Biochemist: The target is isoform 2 of calcium and integrin-binding family member 3, and the binder is an 84-residue miniprotein.
Target sequence: MGNKQTVFTHEQLEAYQDNPFRQRIAQVFSEDGDGHMTLDNFLDMFSVMSEMAPRDLKAYYAFKIYDFNNDDYICAWDLEQTVTKLTRGGLSAEEVSLVCEKVLDEADGDHDGRLSLEDFQNMILRAPDFLSTFHIRI
Starting binder sequence: DDDDEEEEERKRRRTRKLARILIKMMVSVLIVYLKLLAIIFLALADDDDDDDDESDSEVAEILRPYKEFHRYNTYELKELIKEL

Predicted complex (target, then binder):
């Protein structure tokens, strides 16, 4: 156990602590959903990130991370939490609500006020460089 | 009437652009965090390697373009909101 392996650089520590979705990521990739990741859970996470993983699998895990209450939908509340966290308080509560309203208007084809996995995947397909952005070269 | 249809289409185009920006931000924050975890986890799992300096360089290469990307997209999102 070398001291170098247990000491984070300033950049590593800031990046690790500063991601507002770190708990959700650990919960989604842990087997028990409790955020305690085993080595196998980490390897599963890395395999989803690889070039070999299909686009639908990547979209599925992204969807699960943003489904904060695990009800298989991204509801308006989930989306508002997501936008608030992503912008780090750079948007007022009114601006957040407006963004979420417009995104749901665009993506929610059946007017139930929430995004299904299919709705989310369709939004991702409209992002022209999603796949090139969502892979890790290791 | 023609002006109304053009204005409605213009609003839809702005809404689609806004949704694309949000999706890009949602995806990029996950990718950056997962890349950082992979680098840190692999460095911690390897007891006898001399590559710790290399992992710090990889973190910097990931963070620099992400910070620029995030700042630009947040600015673009805020500008689109003003037009709504």
């Amino acid at each position: 156990m070398g001291n170098k392996q247990t000491v984070f650089t300033h950049e590593q520590l800031e990046a690790y602590q500063d991601n507002p979705f770190r708990q959700r990521i650990a919960q989604v990739f842990s087997e028990d959903g409790d955020g305690h990741m085993t080595l196998d859970n980490f390897l599963d996470m890395f395999s989803v990130m690889s070039e070999m993983a299909p686009r639908d699998l990547k979209a599925y895990y992204a969807f699960k991370i943003y489904d904060f209450n695990n009800d298989d939908y991204i509801c308006a509340w989930d989306l508002e939490q997501t936008v608030t966290k992503l912008t780090r308080g750079g948007l007022s509560a009114e601006e957040v609500s407006l963004v979420c309203e417009k995104v749901l208007d665009e993506a929610d084809g059946d007017h139930d006020g929430r995004l299904s996995l299919e709705d989310f995947q369709n939004m991702i397909l409209r992002a022209p460089d999603f796949l090139s952005t969502f892979h890790i070269r290791i | 009437d023609d002006d109304d249809e053009e204005e409605e289409e213009r609003k839809r185009r702005r809404t689609r652009k806004l949704a694309r920006i949000l999706i890009k931000m949602m995806v990029s924050v996950l990718i950056v965090y997962l890349k950082l975890l992979a680098i840190i986890f692999l460095a911690l799992a390897d007891d006898d390697d001399d590559d710790d300096d290399e992992s710090d360089s990889e973190v910097a290469e990931i963070l620099r373009p992400y910070k620029e990307f995030h700042r630009y997209n947040t600015y673009e999102l805020k500008e689109l909101i003003k037009e709504l």
Every structure and every binding effect we discuss is computed; none has been measured. The first candidate carries V29T, in the middle of the binder's first helix. Is that mutation favourable or unfavourable for binding?

Structural biologist: Neither; it is predicted to be neutral, so the template stays as it is. In the template, Val29 lies against the target's Phe21 and Leu86, and its backbone hydrogen-bonds to the target's Asn19. Thr29 keeps both side-chain neighbours, but the backbone bond is no longer seen. Threonine is close to valine in size, which probably helps it hold the same place. The modelled loss of the bond has no visible cost.

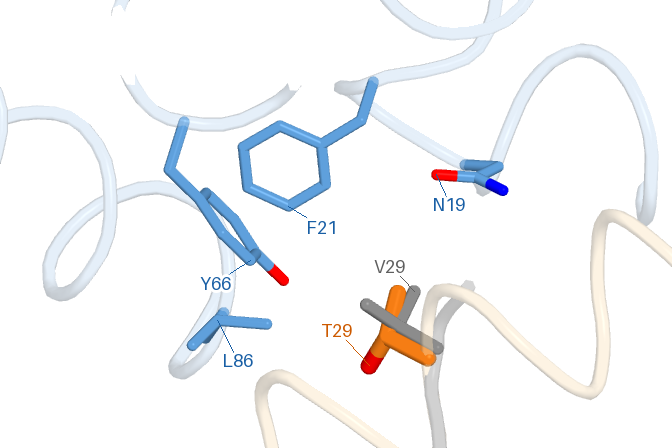
V29T in close-up, with the old side chain in gray, the new one in orange and the target's Asn19, Phe21, Tyr66 and Leu86 in blue. In every panel, a dashed line is a polar contact in that particular model; a bond that most other predictions lack is treated as absent in the text.

Biochemist: The next candidate has two mutations, Y33F + L77Q. Position 33 is on the first helix and position 77 on the second. Do they make the association less stable?

Structural biologist: Yes, the pair is predicted to make it less stable, and the template is kept. Tyr33 sits among the target's Tyr16, Asn19, Arg22 and Ile25, a mix of aromatic, polar, charged and greasy neighbours. Leu77 is more marginal, only grazing Thr87 and Leu91. In the candidate, neither new side chain is placed with confidence. Phe33 lacks tyrosine's hydroxyl and Gln77 is more polar than leucine, so either change could plausibly hurt. The two were never separated, so the blame can't be assigned.

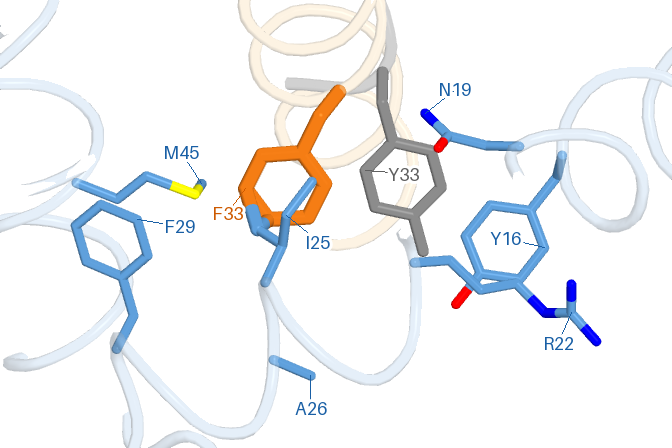
Y33F in close-up, with the target's Tyr16, Asn19, Arg22, Ile25, Ala26, Phe29 and Met45.

Biochemist: Now A43Q + A60N, the first near the end of helix 1 and the second on helix 2. Does the binder bind better with them?

Structural biologist: No, about the same by prediction, so neither is carried forward. Ala43 has no lasting contact with the target, while Gln43 reaches the target's Thr6. At position 60, alanine and asparagine alike make only slight contact with the target's Glu11. Both new side chains are larger and more polar, yet they add little at what looks like the margin of the interface.

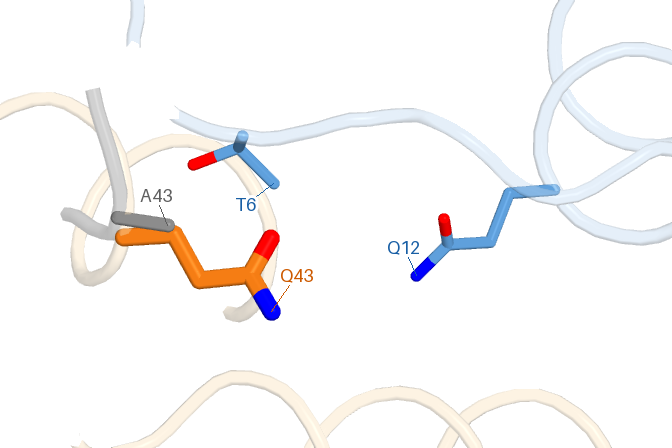
A43Q in close-up, with the target's Thr6 and Gln12.

Biochemist: I23L is a swap between two greasy side chains of equal size on helix 1. Favourable or unfavourable?

Structural biologist: Neither; the computed effect is neutral and Ile23 stays. The isoleucine rests on the target's Met123 and Ile124. Leu23 keeps both and adds Phe120, but the binder's Met26 loses its own contact with Phe120. One residue seems to take over a contact from another, which would fit the level result.

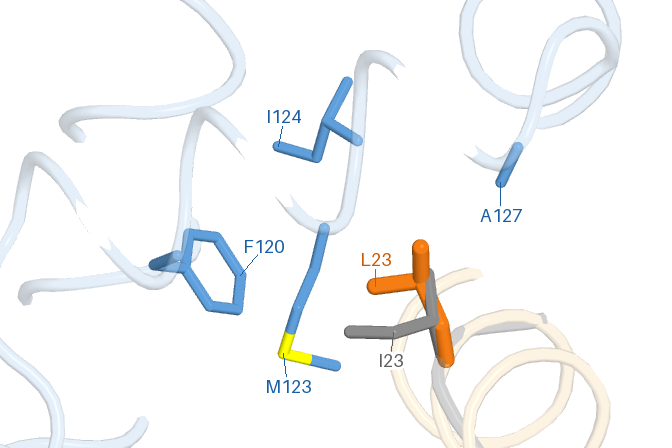
I23L in close-up, with the target's Phe120, Met123, Ile124 and Ala127.

Biochemist: Next, R12N + L30E. Arg12 is near the start of helix 1, and Leu30 is in its middle. Does this pair make the association less stable?

Structural biologist: Yes, less stable by prediction, and the template is unchanged. Leu30 is surrounded by the target's Ile25, Ala62, Ile65 and Tyr66, while Arg12 has no lasting contact with the target. The model can't settle either replacement. A negative charge is a poor match for such greasy surroundings, so Glu30 is the likelier culprit. That remains an inference, because R12N came with it.

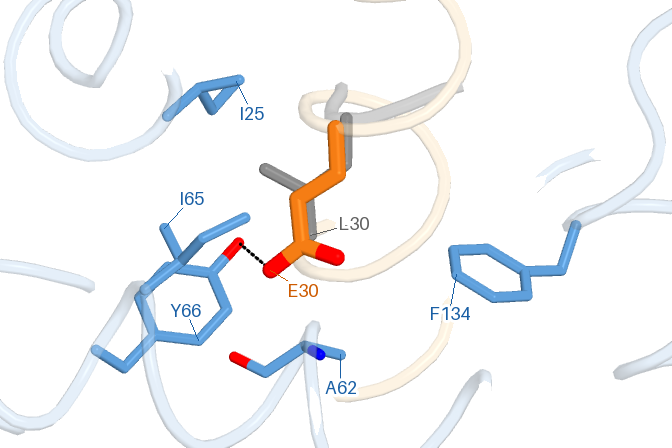
L30E in close-up, with the target's Ile25, Ala62, Ile65, Tyr66 and Phe134.

Biochemist: L34V trims a greasy side chain on helix 1. Does the binder bind the target better with it?

Structural biologist: Yes, better, according to the prediction, and L34V joins the template. Leu34 touches the target's Met45 and Met49. Val34 keeps both and also meets Phe46. The smaller side chain may simply fit better among these bulky neighbours while staying just as water-averse.

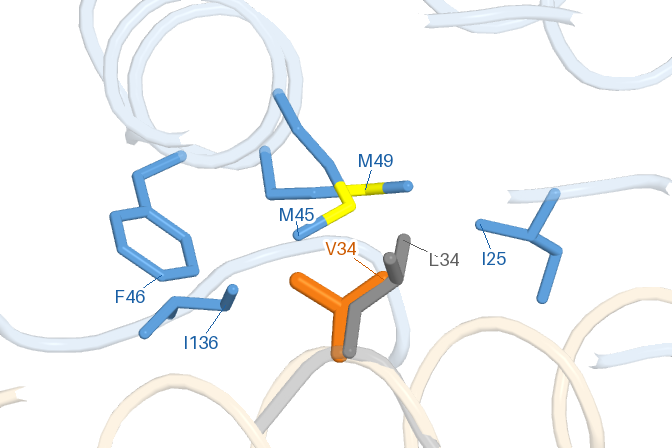
L34V in close-up, with the target's Ile25, Met45, Phe46, Met49 and Ile136.

Biochemist: With Val34 in place, the neighbouring residue changes: K35V, on the same helix. Favourable or unfavourable?

Structural biologist: Unfavourable, by prediction, so Lys35 is retained. The contacts don't explain why. In this template Lys35 has no lasting hold on the target, and Val35 can't be positioned with confidence. What is certain is that the mutation removes a positive charge and shortens the side chain. Either could matter here, but the model doesn't show how.

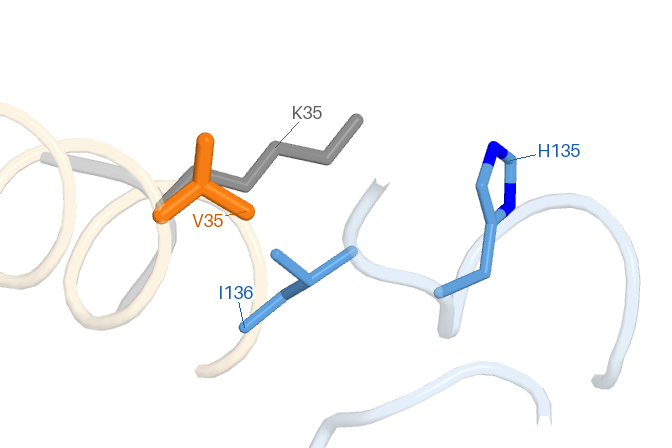
K35V in close-up, with the target's His135 and Ile136.

Biochemist: The next candidate combines L36E on helix 1 with D49Q in the loop between the helices. Is the association less stable?

Structural biologist: Yes, it is expected to be less stable, and both mutations are dropped. Leu36 sits against the target's Ala15, whereas Glu36 contacts Tyr16 instead. At position 49, the aspartate's backbone hydrogen bond to the target's Lys4 disappears with glutamine. Elsewhere, the binder's Lys35 picks up Ile136 and Leu30 lets go of Tyr66. Exchanging a greasy side chain for a charged one beside Ala15 is a plausible cause, but this candidate alone can't separate it from the loop change.

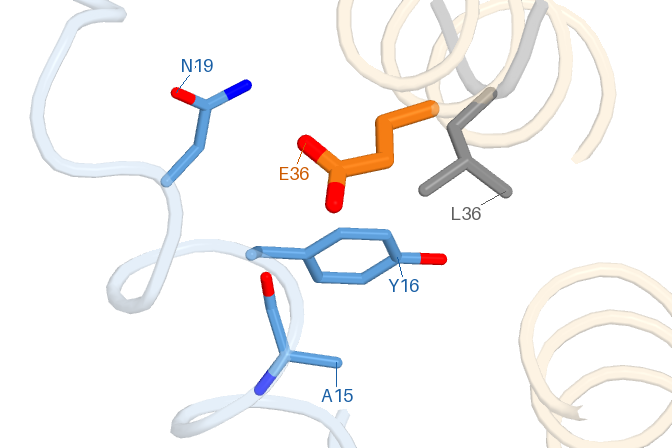
L36E in close-up, with the target's Ala15, Tyr16 and Asn19.

Biochemist: On to helix 2 and T74I, a polar side chain replaced by a larger, greasy one. Does the binder bind better?

Structural biologist: Yes, far better by prediction, and Ile74 enters the template. Both Thr74 and Ile74 lie against the target's Thr87, so the list of direct contacts is the same. Isoleucine offers more greasy surface there, which may account for part of the gain. Other contacts shift too: the binder's Arg20 gains a hydrogen bond to the backbone of the target's Arg126, and Lys24 reaches Phe130, while Lys78 loses its salt bridge with Glu95. The local contact alone doesn't explain so large an effect.

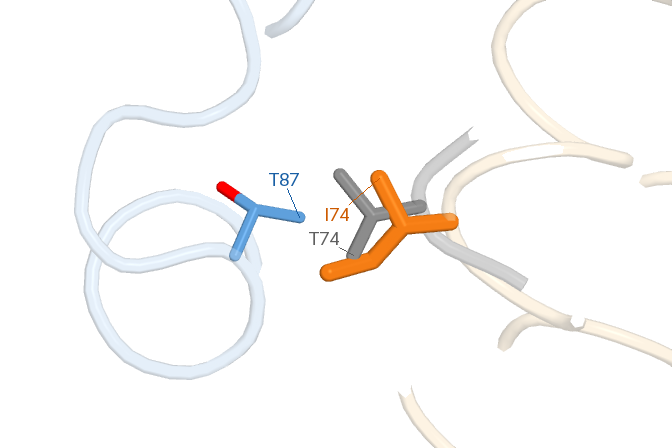
T74I in close-up, with the target's Thr87.

Biochemist: D49E returns to the loop, this time keeping the negative charge and lengthening the side chain. Favourable or unfavourable?

Structural biologist: Neither; it is predicted to be neutral, and Asp49 stays. In the current template Asp49 only brushes the target's Lys4, and Glu49 has no lasting contact at all. The binder's His70 gains a contact with Leu86. So little was at stake at position 49 that a level result is unsurprising.

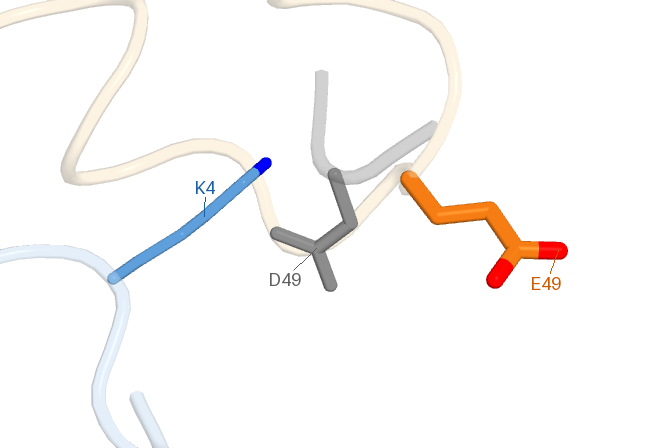
D49E in close-up, with the target's Lys4.

Biochemist: I40L is another swap of equal-sized greasy side chains, towards the end of helix 1. Does it make the association less stable?

Structural biologist: No, the predicted stability is about the same, and Ile40 is kept. Ile40 rests on the target's Phe8. Leu40 does too, and it adds Tyr16. Both side chains are greasy and suit these aromatic neighbours, so the extra contact appears to be worth little.

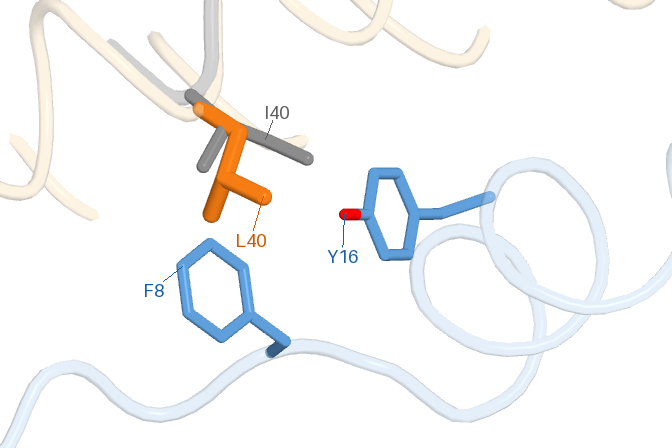
I40L in close-up, with the target's Phe8 and Tyr16.

Biochemist: L44F puts an aromatic ring near the end of helix 1. Does the binder bind better?

Structural biologist: No, about the same in the prediction, so Leu44 remains. Leucine and phenylalanine both touch the target's Thr6. Further away, His70 gains Leu86 and Lys78 regains its salt bridge with Glu95, but Arg20 loses its hydrogen bond to the backbone of Arg126. The larger ring finds no additional partner at its own position.

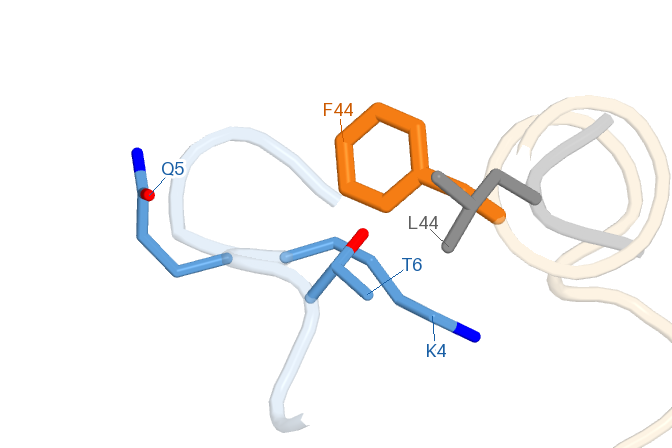
L44F in close-up, with the target's Lys4, Gln5 and Thr6.

Biochemist: L18V shortens a greasy side chain in the first half of helix 1. Favourable or unfavourable?

Structural biologist: Neither; the model calls it neutral, and Leu18 stays. Both side chains meet the target's Val99, a greasy pairing that survives the trim. Around them, the binder's Ala19 gains Glu106 and His70 gains Leu86. Against that, Thr15 loses Glu106, Arg20 loses Ala127 and Ile81 loses Leu91. These shifts roughly offset one another.

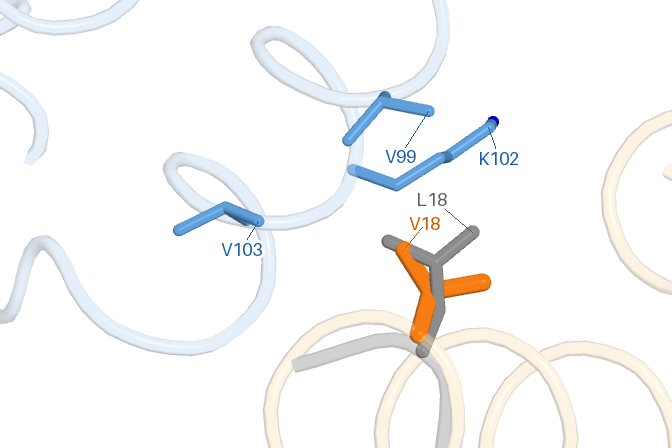
L18V in close-up, with the target's Val99, Lys102 and Val103.

Biochemist: Position 44 again, now with the bulkiest option: L44W. Does it make the association less stable?

Structural biologist: No, stability is predicted to be about the same, and Leu44 is kept once more. Leu44 touches only Thr6. Trp44 spreads over the target's Gly2, Lys4 and Thr6, with side-chain hydrogen bonds to Thr6 and to the backbone of Lys4. Tryptophan is both large and able to hydrogen-bond, so the new contacts make chemical sense. Yet they bring no predicted gain, and the model gives no clear reason.

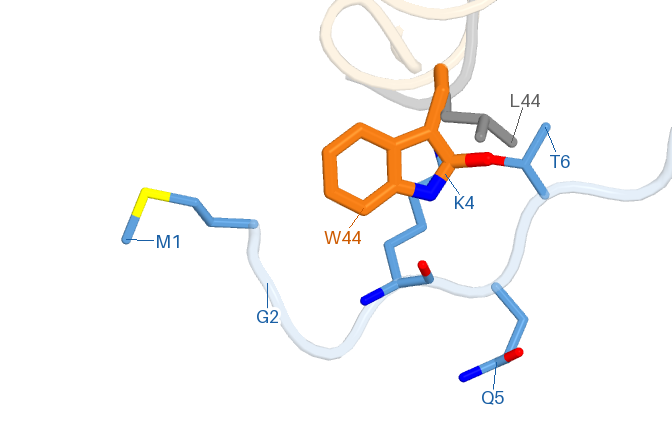
L44W in close-up, with the target's Met1, Gly2, Lys4, Gln5 and Thr6.

Biochemist: I81R, near the end of helix 2, replaces a greasy side chain with a long, positively charged one. Does the binder bind better?

Structural biologist: No, far worse by prediction, and Ile81 stays. It sits against the target's Leu91, Glu95 and Val99. An arginine might be expected to pair with Glu95, but the model finds no reliable position for it. The likely problem is a charge placed where leucine and valine favour a greasy partner.

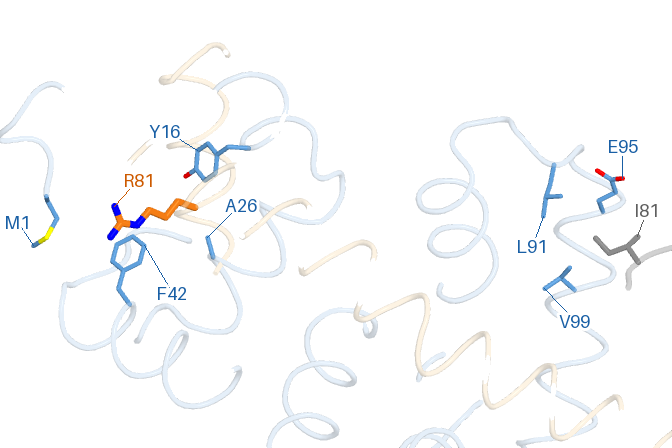
I81R in close-up, laid onto the earlier design's pose, with the target's Met1, Tyr16, Ala26, Phe42, Leu91, Glu95 and Val99.

Biochemist: K24T + A38R changes two places on helix 1, one losing a positive charge and the other gaining one. Favourable or unfavourable?

Structural biologist: Favourable, by prediction, and both mutations enter the template. Lys24 and Thr24 each touch the target's Phe130; Ala38 and Arg38 each touch Phe46. Nearby, the binder's Arg20 gains Phe130 as Val27 loses it, and His70 gains Leu86. Arginine's longer side chain could cover more of Phe46, and a smaller residue at 24 might leave room for Arg20, but both ideas are guesses. The gain belongs to the pair, since neither mutation was tried alone.

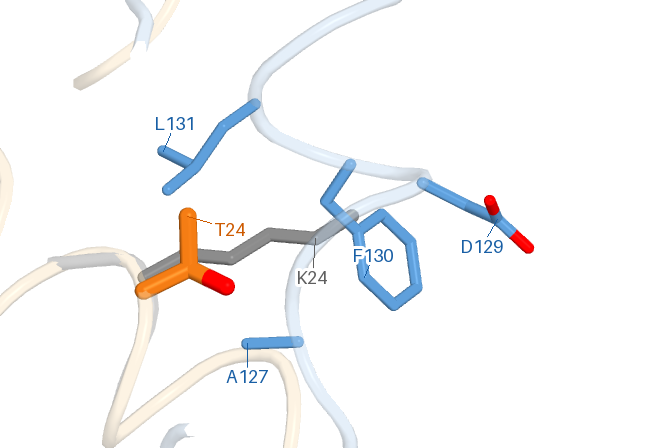
K24T in close-up, with the target's Ala127, Asp129, Phe130 and Leu131.

Biochemist: V27F puts a large aromatic ring in the middle of helix 1. Does it make the association less stable?

Structural biologist: No, stability is predicted to be about the same, so Val27 stays. Val27 touches only the target's Ile124. Phe27 keeps it and adds Lys58, Ala59, Ala62, Phe120 and Phe130. The binder's Leu22 also gains Leu79, and Leu30 gains Met49, while Arg20 loses Phe130 and Met26 loses Leu79. A big ring naturally touches more, but here the wider contact earns no predicted advantage.

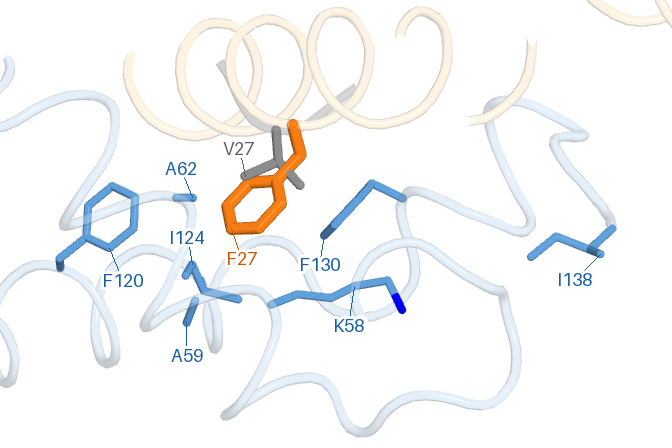
V27F in close-up, with the target's Lys58, Ala59, Ala62, Phe120, Ile124, Phe130 and Ile138.

Biochemist: Which design comes out best overall?

Structural biologist: The template as it now stands, with L34V, T74I, K24T and A38R. It is predicted to bind far better than the starting design, and its modelled interface is confident.
Best binder sequence: DDDDEEEEERKRRRTRKLARILITMMVSVLIVYVKLLRIIFLALADDDDDDDDESDSEVAEILRPYKEFHRYNIYELKELIKEL

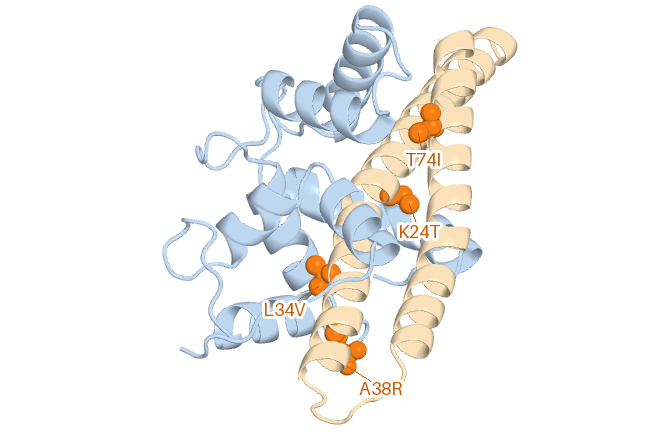
The whole final complex, with the target in pale blue, the binder in pale orange and the side chains that differ from the start as orange spheres.

Biochemist: So what does this target want from a binder?

Structural biologist: The predictions favour a mostly greasy face on helix 1, backed by a few contacts from helix 2. At position 34, valine is preferred to leucine against Met45, Phe46 and Met49. At 74, isoleucine is strongly preferred to threonine beside Thr87. Position 81 should stay greasy, facing Leu91 and Val99; arginine there carries the heaviest predicted penalty.

Positions 18, 23 and 40 also face greasy or aromatic residues, but they accept a close greasy relative without much change. Position 29 even tolerates threonine. Leu30 and Leu36 are probably best left greasy, and Tyr33 left alone, though the evidence for all three comes from paired mutations.

Charge needs care. Lys35 is better kept than turned into valine, and in the final model it forms a salt bridge with the target's Glu51. Thr24 and Arg38 are worth keeping together, as their separate contributions are unknown.

The predictions also warn against chasing contacts for their own sake. Larger side chains at 27 and 44 touch more of the target, or at least fill more space, without a predicted gain. What to avoid above all is a charged side chain in a greasy spot.